Thioredoxin-1 from Drosophila is a small redox protein that reduces disulfide bonds in other proteins. The site in question spans a stretch of helix and its neighbouring loops, where hydrophobic side chains mix with polar and acidic ones. No experiments are involved here: every structure and binding effect is a computational prediction.

The target sequence is MAAMQKKVIIVDSKSYFDKLIDDAGTNKYVLVEFFATWCGPCAMIGPRLEQLASDYFGRMLVLKIDVDENEDLAVQYEVNSMPTFLIIKNRVTLIQFVGGNVERVVSTVEKFVGKVEDSKEHKSKEGGASSATVPKLER

The starting design, a 71-residue minibinder, is MPEIETREDLEAFLREFVRREGLPVSEREFAYALDVAYRAAERVGSFASPEQQAWYSRLMFKHGVKEYRAQ

Computed backbone of the complex, before any changes:
């Protein structure tokens, strides 16, 4: 039976954050939420972040960072309000945006990482003899 | 805390913040800080809540104004 772990990772230090980014490397995306315990819109997003972490397991890490416990990270990423989201890959921030709109978070993840089902549908290219572009290699 | 809905509200907020924290900020430095905070609100499309603005102001002056404290 697969051992289920909490999929959203709570970051408690910059050194831990840096290790997680390094471990993700070139292979995984990282979705980061900067939040505060006193931020009303932040509280409403938690369940969806857990769903995203579960749905994108293996393709994307999901991190939560309390700005009051991690001021150095908040300064580093120039966070000015919460929630603020980043998508990172290969140590590069691909996008940073503010907002408690869950649908924007989901659509942004889909834009950069792909839809939940893409790993299965991506492999289902069939009879495509006219594939003219460099094919995506297995990773 | 009063809502921040205009640049004038933001300025009043920052004046009180600087006074309460005892920060030795020149008028030039204050104008810069106000402009930075206002542009952040423009980028987001709304002013932050008073709680978020207080948090951001503390962070901004703590980490961005070390040279101002020497004055």
């Amino acid at each position: 039976m697969a051992a289920m772990q909490k999929k959203v990772i709570i970051v408690d230090s910059k050194s831990y954050f840096d290790k997680l980014i390094d471990d993700a490397g070139t292979n995984k995306y990282v979705l980061v939420e900067f939040f505060a315990t006193w931020c009303g819109p932040c509280a409403m997003i938690g369940p969806r972040l857990e769903q995203l972490a579960s749905d994108y397991f293996g393709r994307m890490l999901v991190l939560k960072i309390d700005v009051d416990e991690n001021e150095d990270l908040a300064v580093q990423y120039e966070v000015n309000s919460m929630p603020t989201f980043l998508i990172i890959k290969n140590r590069v921030t691909l996008i940073q945006f503010v907002g408690g709109n869950v649908e924007r978070v989901v659509s942004t993840v889909e834009k950069f990482v792909g839809k939940v089902e893409d790993s299965k549908e991506h492999k289902s290219k069939e009879g495509g003899a006219s594939s003219a572009t460099v094919p995506k290699l297995e990773r | 805390m009063p809502e921040i809905e205009t640049r004038e509200d933001l300025e009043a907020f920052l004046r009180e913040f600087v006074r309460r924290e005892g920060l030795p900020v020149s008028e030039r430095e204050f104008a810069y800080a106000l402009d930075v905070a206002y542009r952040a609100a423009e980028r987001v499309g709304s002013f932050a809540s008073p709680e978020q603005q207080a948090w951001y102001s503390r962070l901004m002056f703590k980490h961005g104004v070390k040279e101002y404290r020497a004055q």

On the target, E71, A74 and V75 lie in the helix, while the loops supply W38, V67, D68, V79, N80, S81 and M82. The binder faces them mainly with its third helix. In each round, a script makes changes to the best design so far, which we'll call the template.

Round 1 makes E51P and Q52E in the binder's third helix. Both original residues rest against target W38, and Q52 also touches target S81 and M82, hydrogen bonding to the M82 backbone. The prediction classes this mutant as affinity-reducing, and the template stays. The variant has no reliable bound pose. Proline may disturb the helix, and glutamate lacks glutamine's hydrogen bond donor, but the two effects can't be separated.

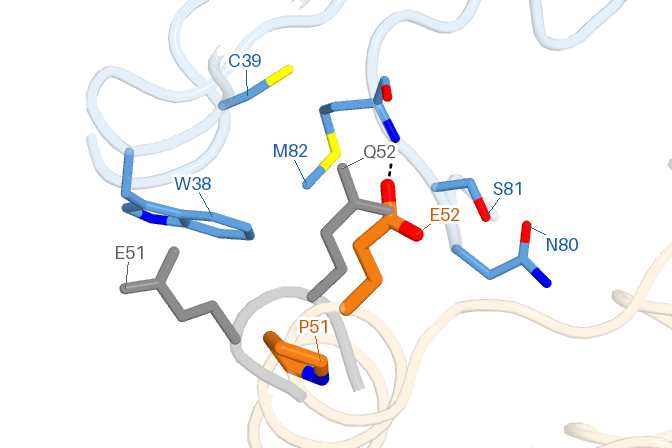
Q52E and E51P beside target W38, N80, S81 and M82, with old side chains in gray, new ones in orange and target residues in blue. These views use one predicted model apiece and draw its polar contacts as dashes; only those that persist from model to model count as bonds in the text.

Round 2 makes R28E and E42R in the second helix, where neither residue has a lasting contact with the target. The variant is predicted to bind far more strongly and becomes the template. The new side chains also stay off the target, but binder R39 and R43 now form salt bridges with target E78, and binder H63 reaches target E71. Meanwhile, binder E51 and W55 lose touch with target W38 and V79, respectively. The benefit looks indirect, perhaps because the rearranged charges suit the target's acidic residues.

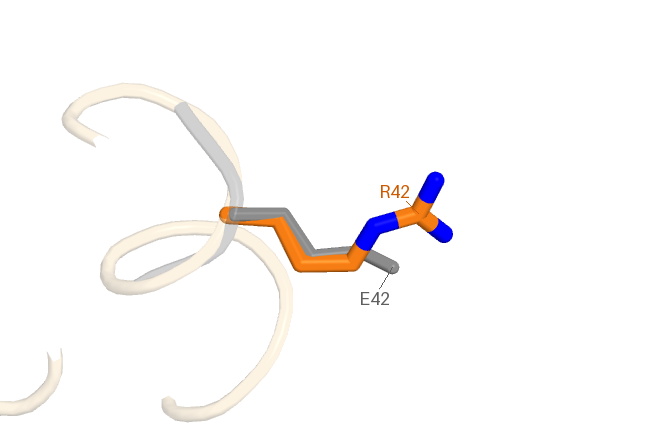
E42R, with the old binder laid onto the new pose and no target residue near enough to draw.

Round 3 makes H63Q in the third helix, replacing a histidine that touches target E71 and V75 and hydrogen bonds to E71. Predicted binding goes up, so this change is carried forward too. Q63 keeps only the V75 contact, and the binder shifts on the target. Binder V44 meets target N80, E51 regains target W38, and W55 regains target V79, while the E78 salt bridges and binder A40's contact with N80 disappear. The gain may come from this resettling more than from glutamine's own contact.

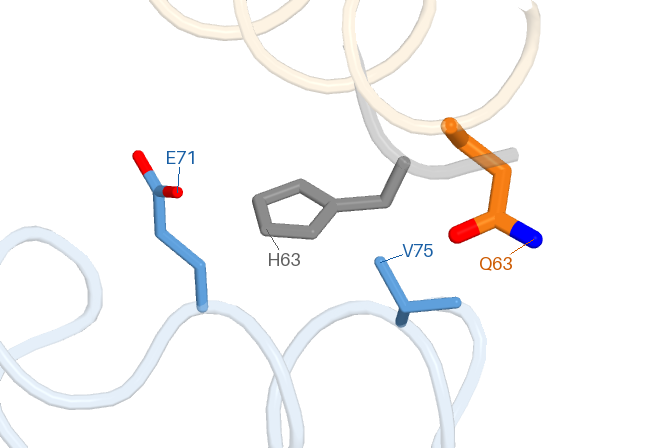
H63Q beside target E71 and V75.

Round 4 pairs E51D with Q52F. In the template, both residues lean on target W38, and Q52 also touches target S81 and bonds to the M82 backbone. In terms of predicted binding, this is a step backward. D51 still reaches W38, and F52 lies against target W38, N80, S81 and M82, but its ring cannot make the hydrogen bond. Binder W55 also trades target V79 and N80 for A74. Either the missing bond or the altered tryptophan packing could be responsible.

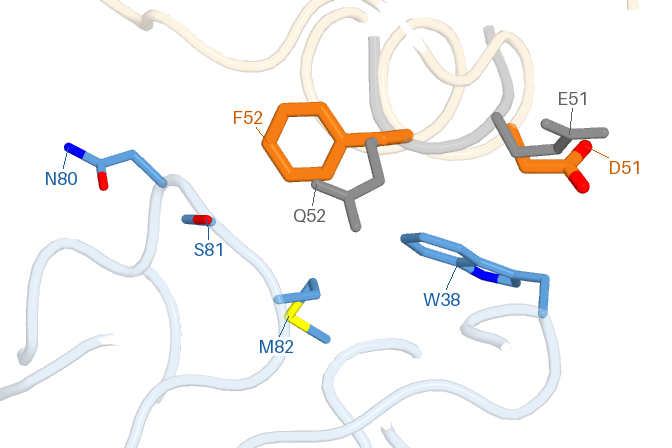
Q52F and E51D with target W38, N80, S81 and M82.

Round 5 makes F47L in the binder loop leading into the third helix, where phenylalanine only grazes target N80. Predicted binding is roughly preserved, and the template keeps F47. Leucine brushes target N80 and S81 just as lightly, so exchanging one hydrophobic side chain for another probably matters little at this edge.

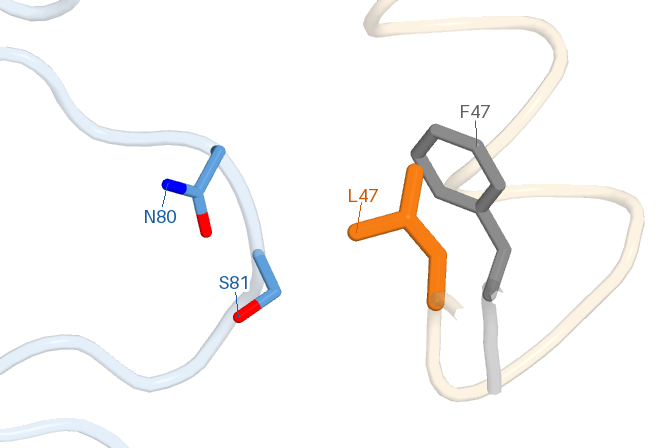
F47L near target N80 and S81.

Round 6 makes L59M in the third helix, where leucine sits against target E71 and V75. The computed verdict is affinity-reducing, and the change is dropped. Methionine holds on to V75 but loses E71. A compact, branched leucine probably fits the surface of the target helix better than a longer, more flexible chain.

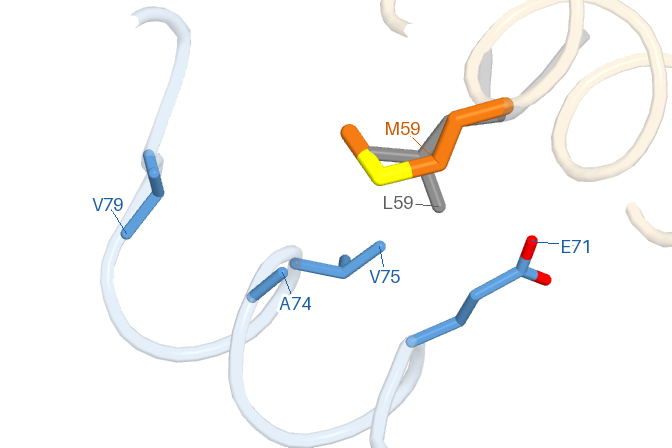
L59M facing target E71, A74, V75 and V79.

Round 7 combines E51Q and W55F. Binder E51 touches target W38, while W55, a helical turn along, nestles among target W38, V67, V79, N80 and M82. This variant is expected to bind far less strongly than the template. Q51 keeps its contact, but F55 no longer reaches V79 or N80, although binder L59 picks up target A74. The smaller ring seems unable to span the site, though a contribution from E51Q can't be excluded.

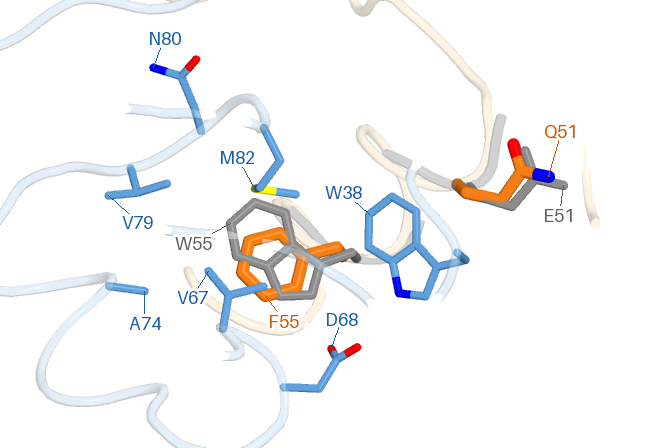
W55F and E51Q among target W38, V67, V79, N80 and M82.

Round 8 makes Y56Q in the third helix, replacing a tyrosine that lies against target N80. Modelled binding falls sharply, so the tyrosine stays. Q56 does form a hydrogen bond to N80, in place of the packing. A broad ring covering that residue is probably worth more than a polar bond that has to compete with water.

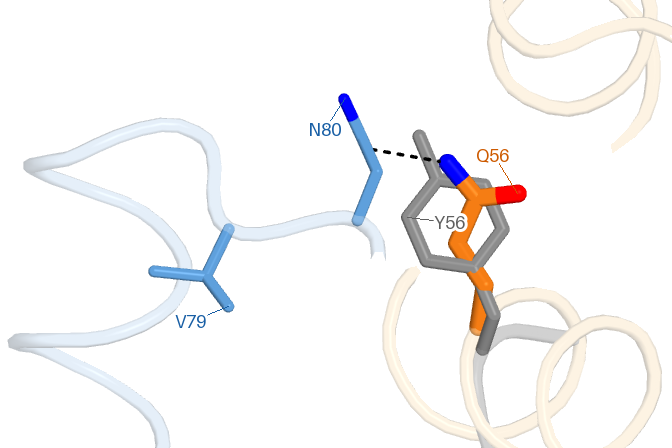
Y56Q next to target V79 and N80.

Round 9 makes F47N and Q52M. Binder F47 skims target N80, and Q52 has its contacts with target W38 and S81 and its bond to the M82 backbone. For predicted binding, the pair is a step down from the template. N47 makes no lasting contact, and M52 touches S81 and M82 but gives up both W38 and the hydrogen bond. Methionine is close to glutamine in size but lacks its amide, a plausible cause, though the loop change may share the blame.

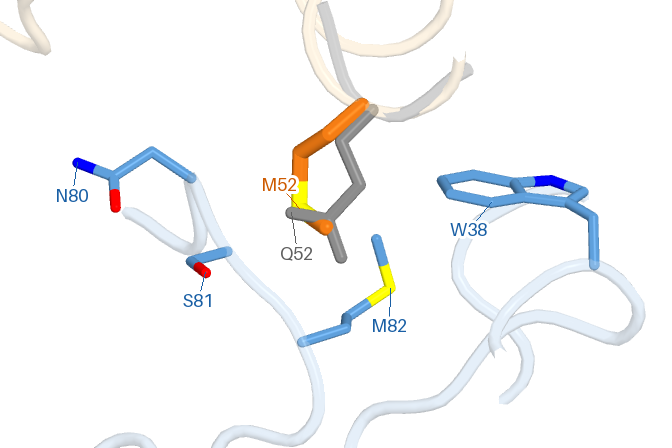
Q52M with target W38, N80, S81 and M82.

Round 10 brings V44K in the second helix and L59R in the third. The valine touches target N80, and the leucine touches target E71 and V75. Binding is predicted to be severely impaired. K44 hydrogen bonds to target S81, and R59 to target N80 and the backbones of A74 and V79, but the original packing is gone at both positions. The new bonds probably don't repay that loss and the cost of pulling charged groups out of water.

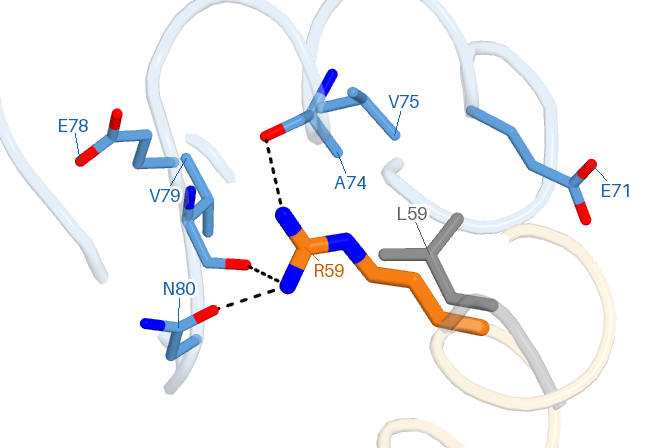
L59R beside target E71, A74, V75, V79 and N80.

Round 11 makes Q52Y and W55M, changing the glutamine that bonds to the target's M82 backbone and the tryptophan that sits among target W38, V67, V79, N80 and M82. The mutant comes out as strongly affinity-reducing in the prediction. No dependable pose emerges, so there are no new contacts to read. Methionine is unlikely to replace the wide, flat face of tryptophan, and the tyrosine may add trouble of its own.

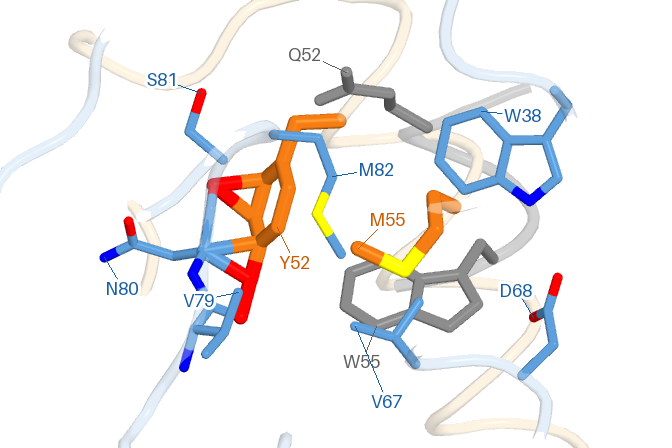
W55M and Q52Y with target W38, V67, V79, N80 and M82.

Round 12 tries V44W with F47L. Binder V44 rests on target N80, which F47 only just reaches. The variant is modelled as binding much less strongly than the template. W44 still touches N80, while L47 has no stable contact. Since F47L alone was about neutral, suspicion falls on the bulk of the tryptophan, although the contacts don't show why it would cost so much.

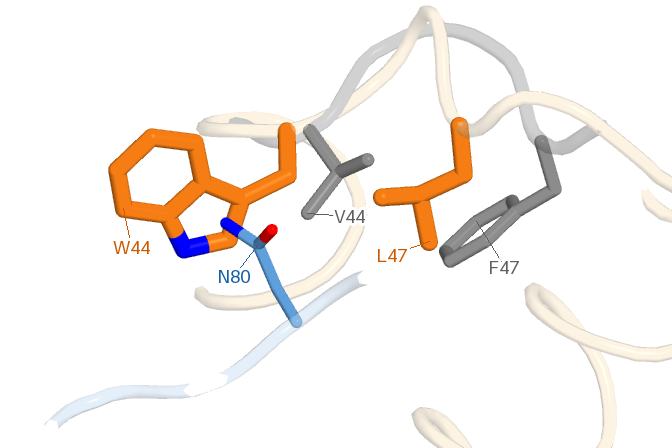
V44W and F47L around target N80.

Round 13 combines V44F, at the same contact with target N80, and Q52N, at the residue that meets target W38, S81 and the M82 backbone. Computed binding drops a long way. F44 keeps N80, but N52 retains only W38. Asparagine carries the same amide as glutamine on a chain one carbon shorter, apparently too short to reach the backbone. A large ring at position 44 may hurt as well.

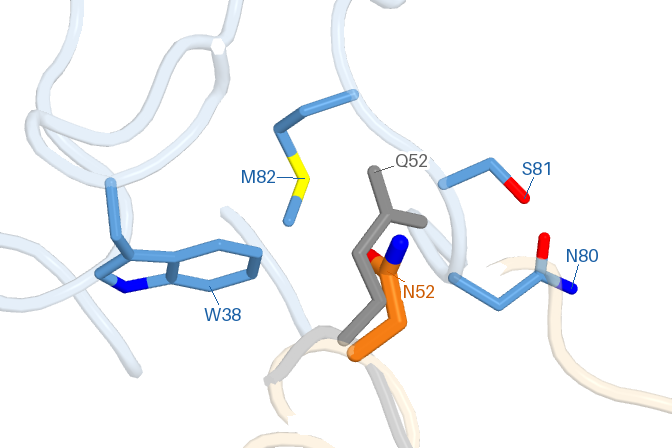
Q52N near target W38, N80, S81 and M82.

Round 14 puts F47L together with Q52Y, replacing the light touch on target N80 and the glutamine bonded to target M82. In terms of predicted binding, it is a long step backward. Yet L47 now packs against N80, and Y52 touches target W38, S81 and M82 and even keeps a hydrogen bond to the M82 backbone. The contacts don't explain this result. Given round 5, tyrosine is the likelier cause, which suggests that size and shape matter at position 52 along with the bond.

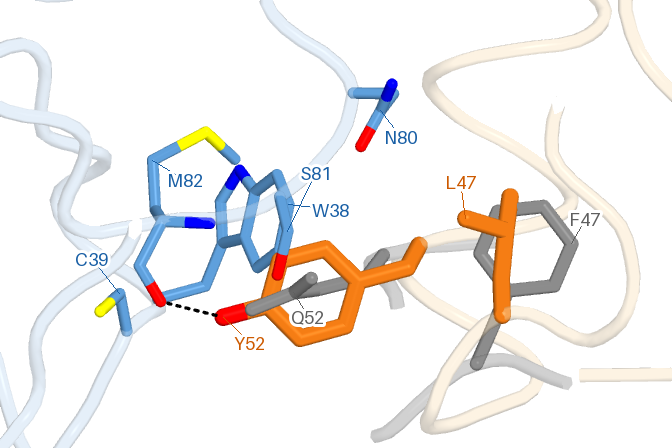
Q52Y and F47L with target W38, N80, S81 and M82.

Round 15 makes W55M and L59N. The tryptophan spans the target's loops from W38 to V79 and N80, and the leucine covers target E71 and V75. Expected binding is heavily impaired, and the variant can't be placed on the target with confidence. Shrinking one hydrophobic side chain and making its neighbour polar probably strips the third helix of much of its binding face.

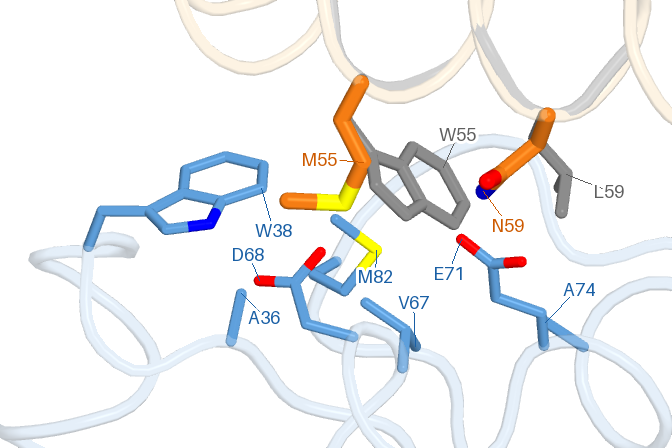
W55M and L59N, with the variant laid onto the earlier design's pose near target W38, V67, E71, A74 and M82.

Round 16 pairs L59K with Q63Y. Both original residues touch target V75, and L59 also touches target E71. The prediction puts this mutant down as greatly affinity-reducing, with no trustworthy pose. Lysine might look like a good partner for E71, but the result fits a preference for leucine's hydrophobic packing at position 59. The part played by Q63Y is unknown.

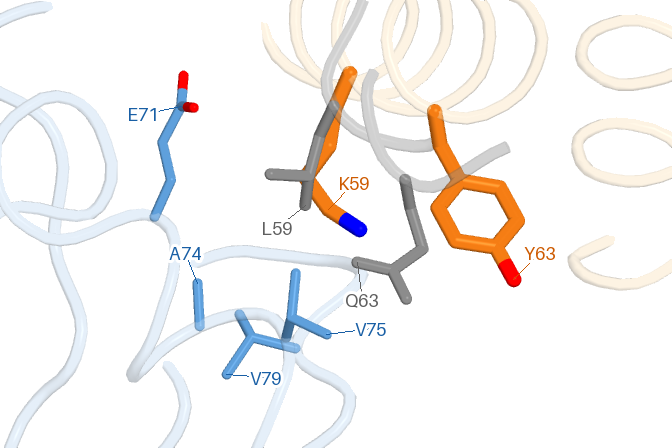
L59K and Q63Y facing target E71, A74, V75 and V79.

Round 17 makes Q52V and K62N, both in the third helix. Q52 contacts target W38, S81 and the M82 backbone, while K62 forms a salt bridge with target E71. The variant is predicted to bind far more weakly, and its position on the target is uncertain. Valine's side chain cannot hydrogen bond and asparagine has no charge, so the helix may lose a polar anchor on each side of its hydrophobic centre.

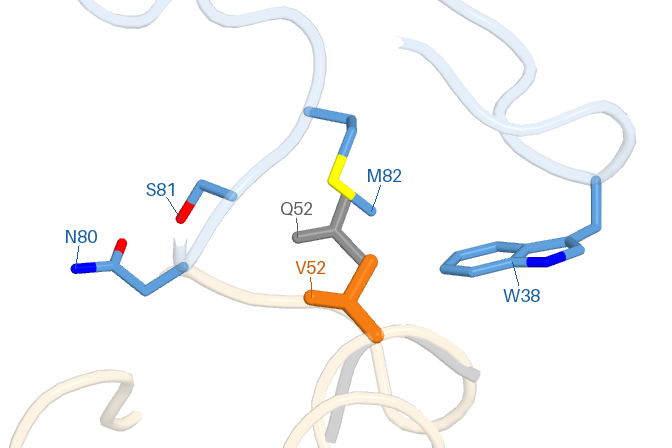
Q52V, with the variant laid onto the earlier design's pose beside target W38, N80, S81 and M82.

Round 18 makes E3F and P24R, in binder loops that have no regular contact with the target. Predicted binding rises, and the variant replaces the template that has stood since round 3. Neither F3 nor R24 makes a lasting contact either, so the interface offers no explanation. An effect on the binder's own fold or overall charge is possible, and neither change can be credited alone.

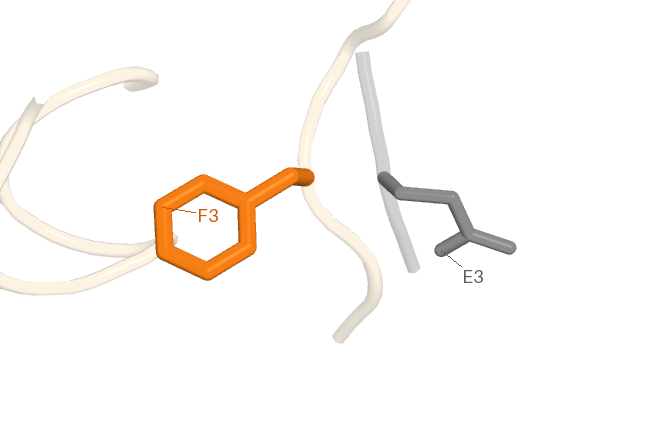
E3F, with no target residue close enough to draw.

Round 19 makes Q53N in the third helix, at a residue that doesn't consistently touch the target. For predicted binding, this is neither a clear gain nor a clear loss, and the template keeps Q53. N53 stays off the target too, which is probably why shortening this side chain matters so little.

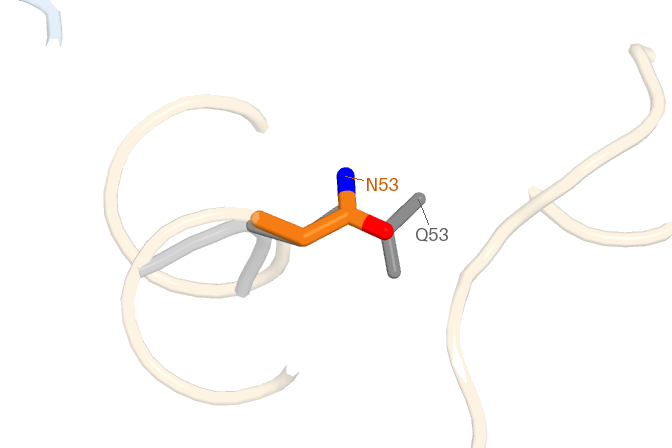
Q53N, with no target residue within drawing range.

The best design overall is the one from round 18. It carries E3F, P24R, R28E, E42R and H63Q, and it is predicted to bind far better than the starting design, with a confidently modelled interface.

Its sequence is MPFIETREDLEAFLREFVRREGLRVSEEEFAYALDVAYRAARRVGSFASPEQQAWYSRLMFKQGVKEYRAQ

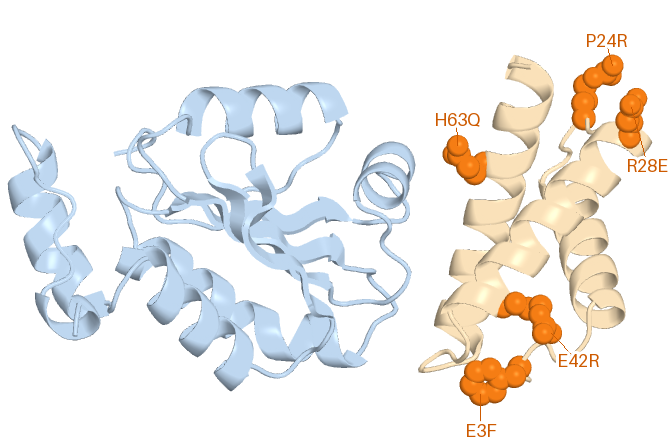
The whole final complex, with the target in pale blue, the binder in pale orange and the side chains that differ from the start as orange spheres.

So what does this target want from a binder? The predictions favor a helix with a tryptophan at the centre of its binding face. Binder W55 lies among target W38, V67, V79, N80 and M82, and in the final model it also hydrogen bonds to target D68. Beside it they favor glutamine at 52, slim enough to fit by target W38 and long enough to bond to the M82 backbone. Every variant at these two positions fared worse, although each came with a second change. Single changes give more direct support for tyrosine at 56, covering target N80, and leucine at 59, against target E71 and V75.

Around that core, the favored design has a small valine at 44 on target N80, glutamate at 51 on target W38, lysine at 62 paired with target E71, and glutamine at 63 on target V75. Binder positions 47 and 53 tolerate conservative swaps. The predicted gains come from the edge of the interface and from charge-altering changes away from it, so those are the places to explore. The predictions argue against large rings at 44 or 52, a smaller side chain at 55, and polar or charged replacements for the packing at 56 and 59, even when they bring new hydrogen bonds.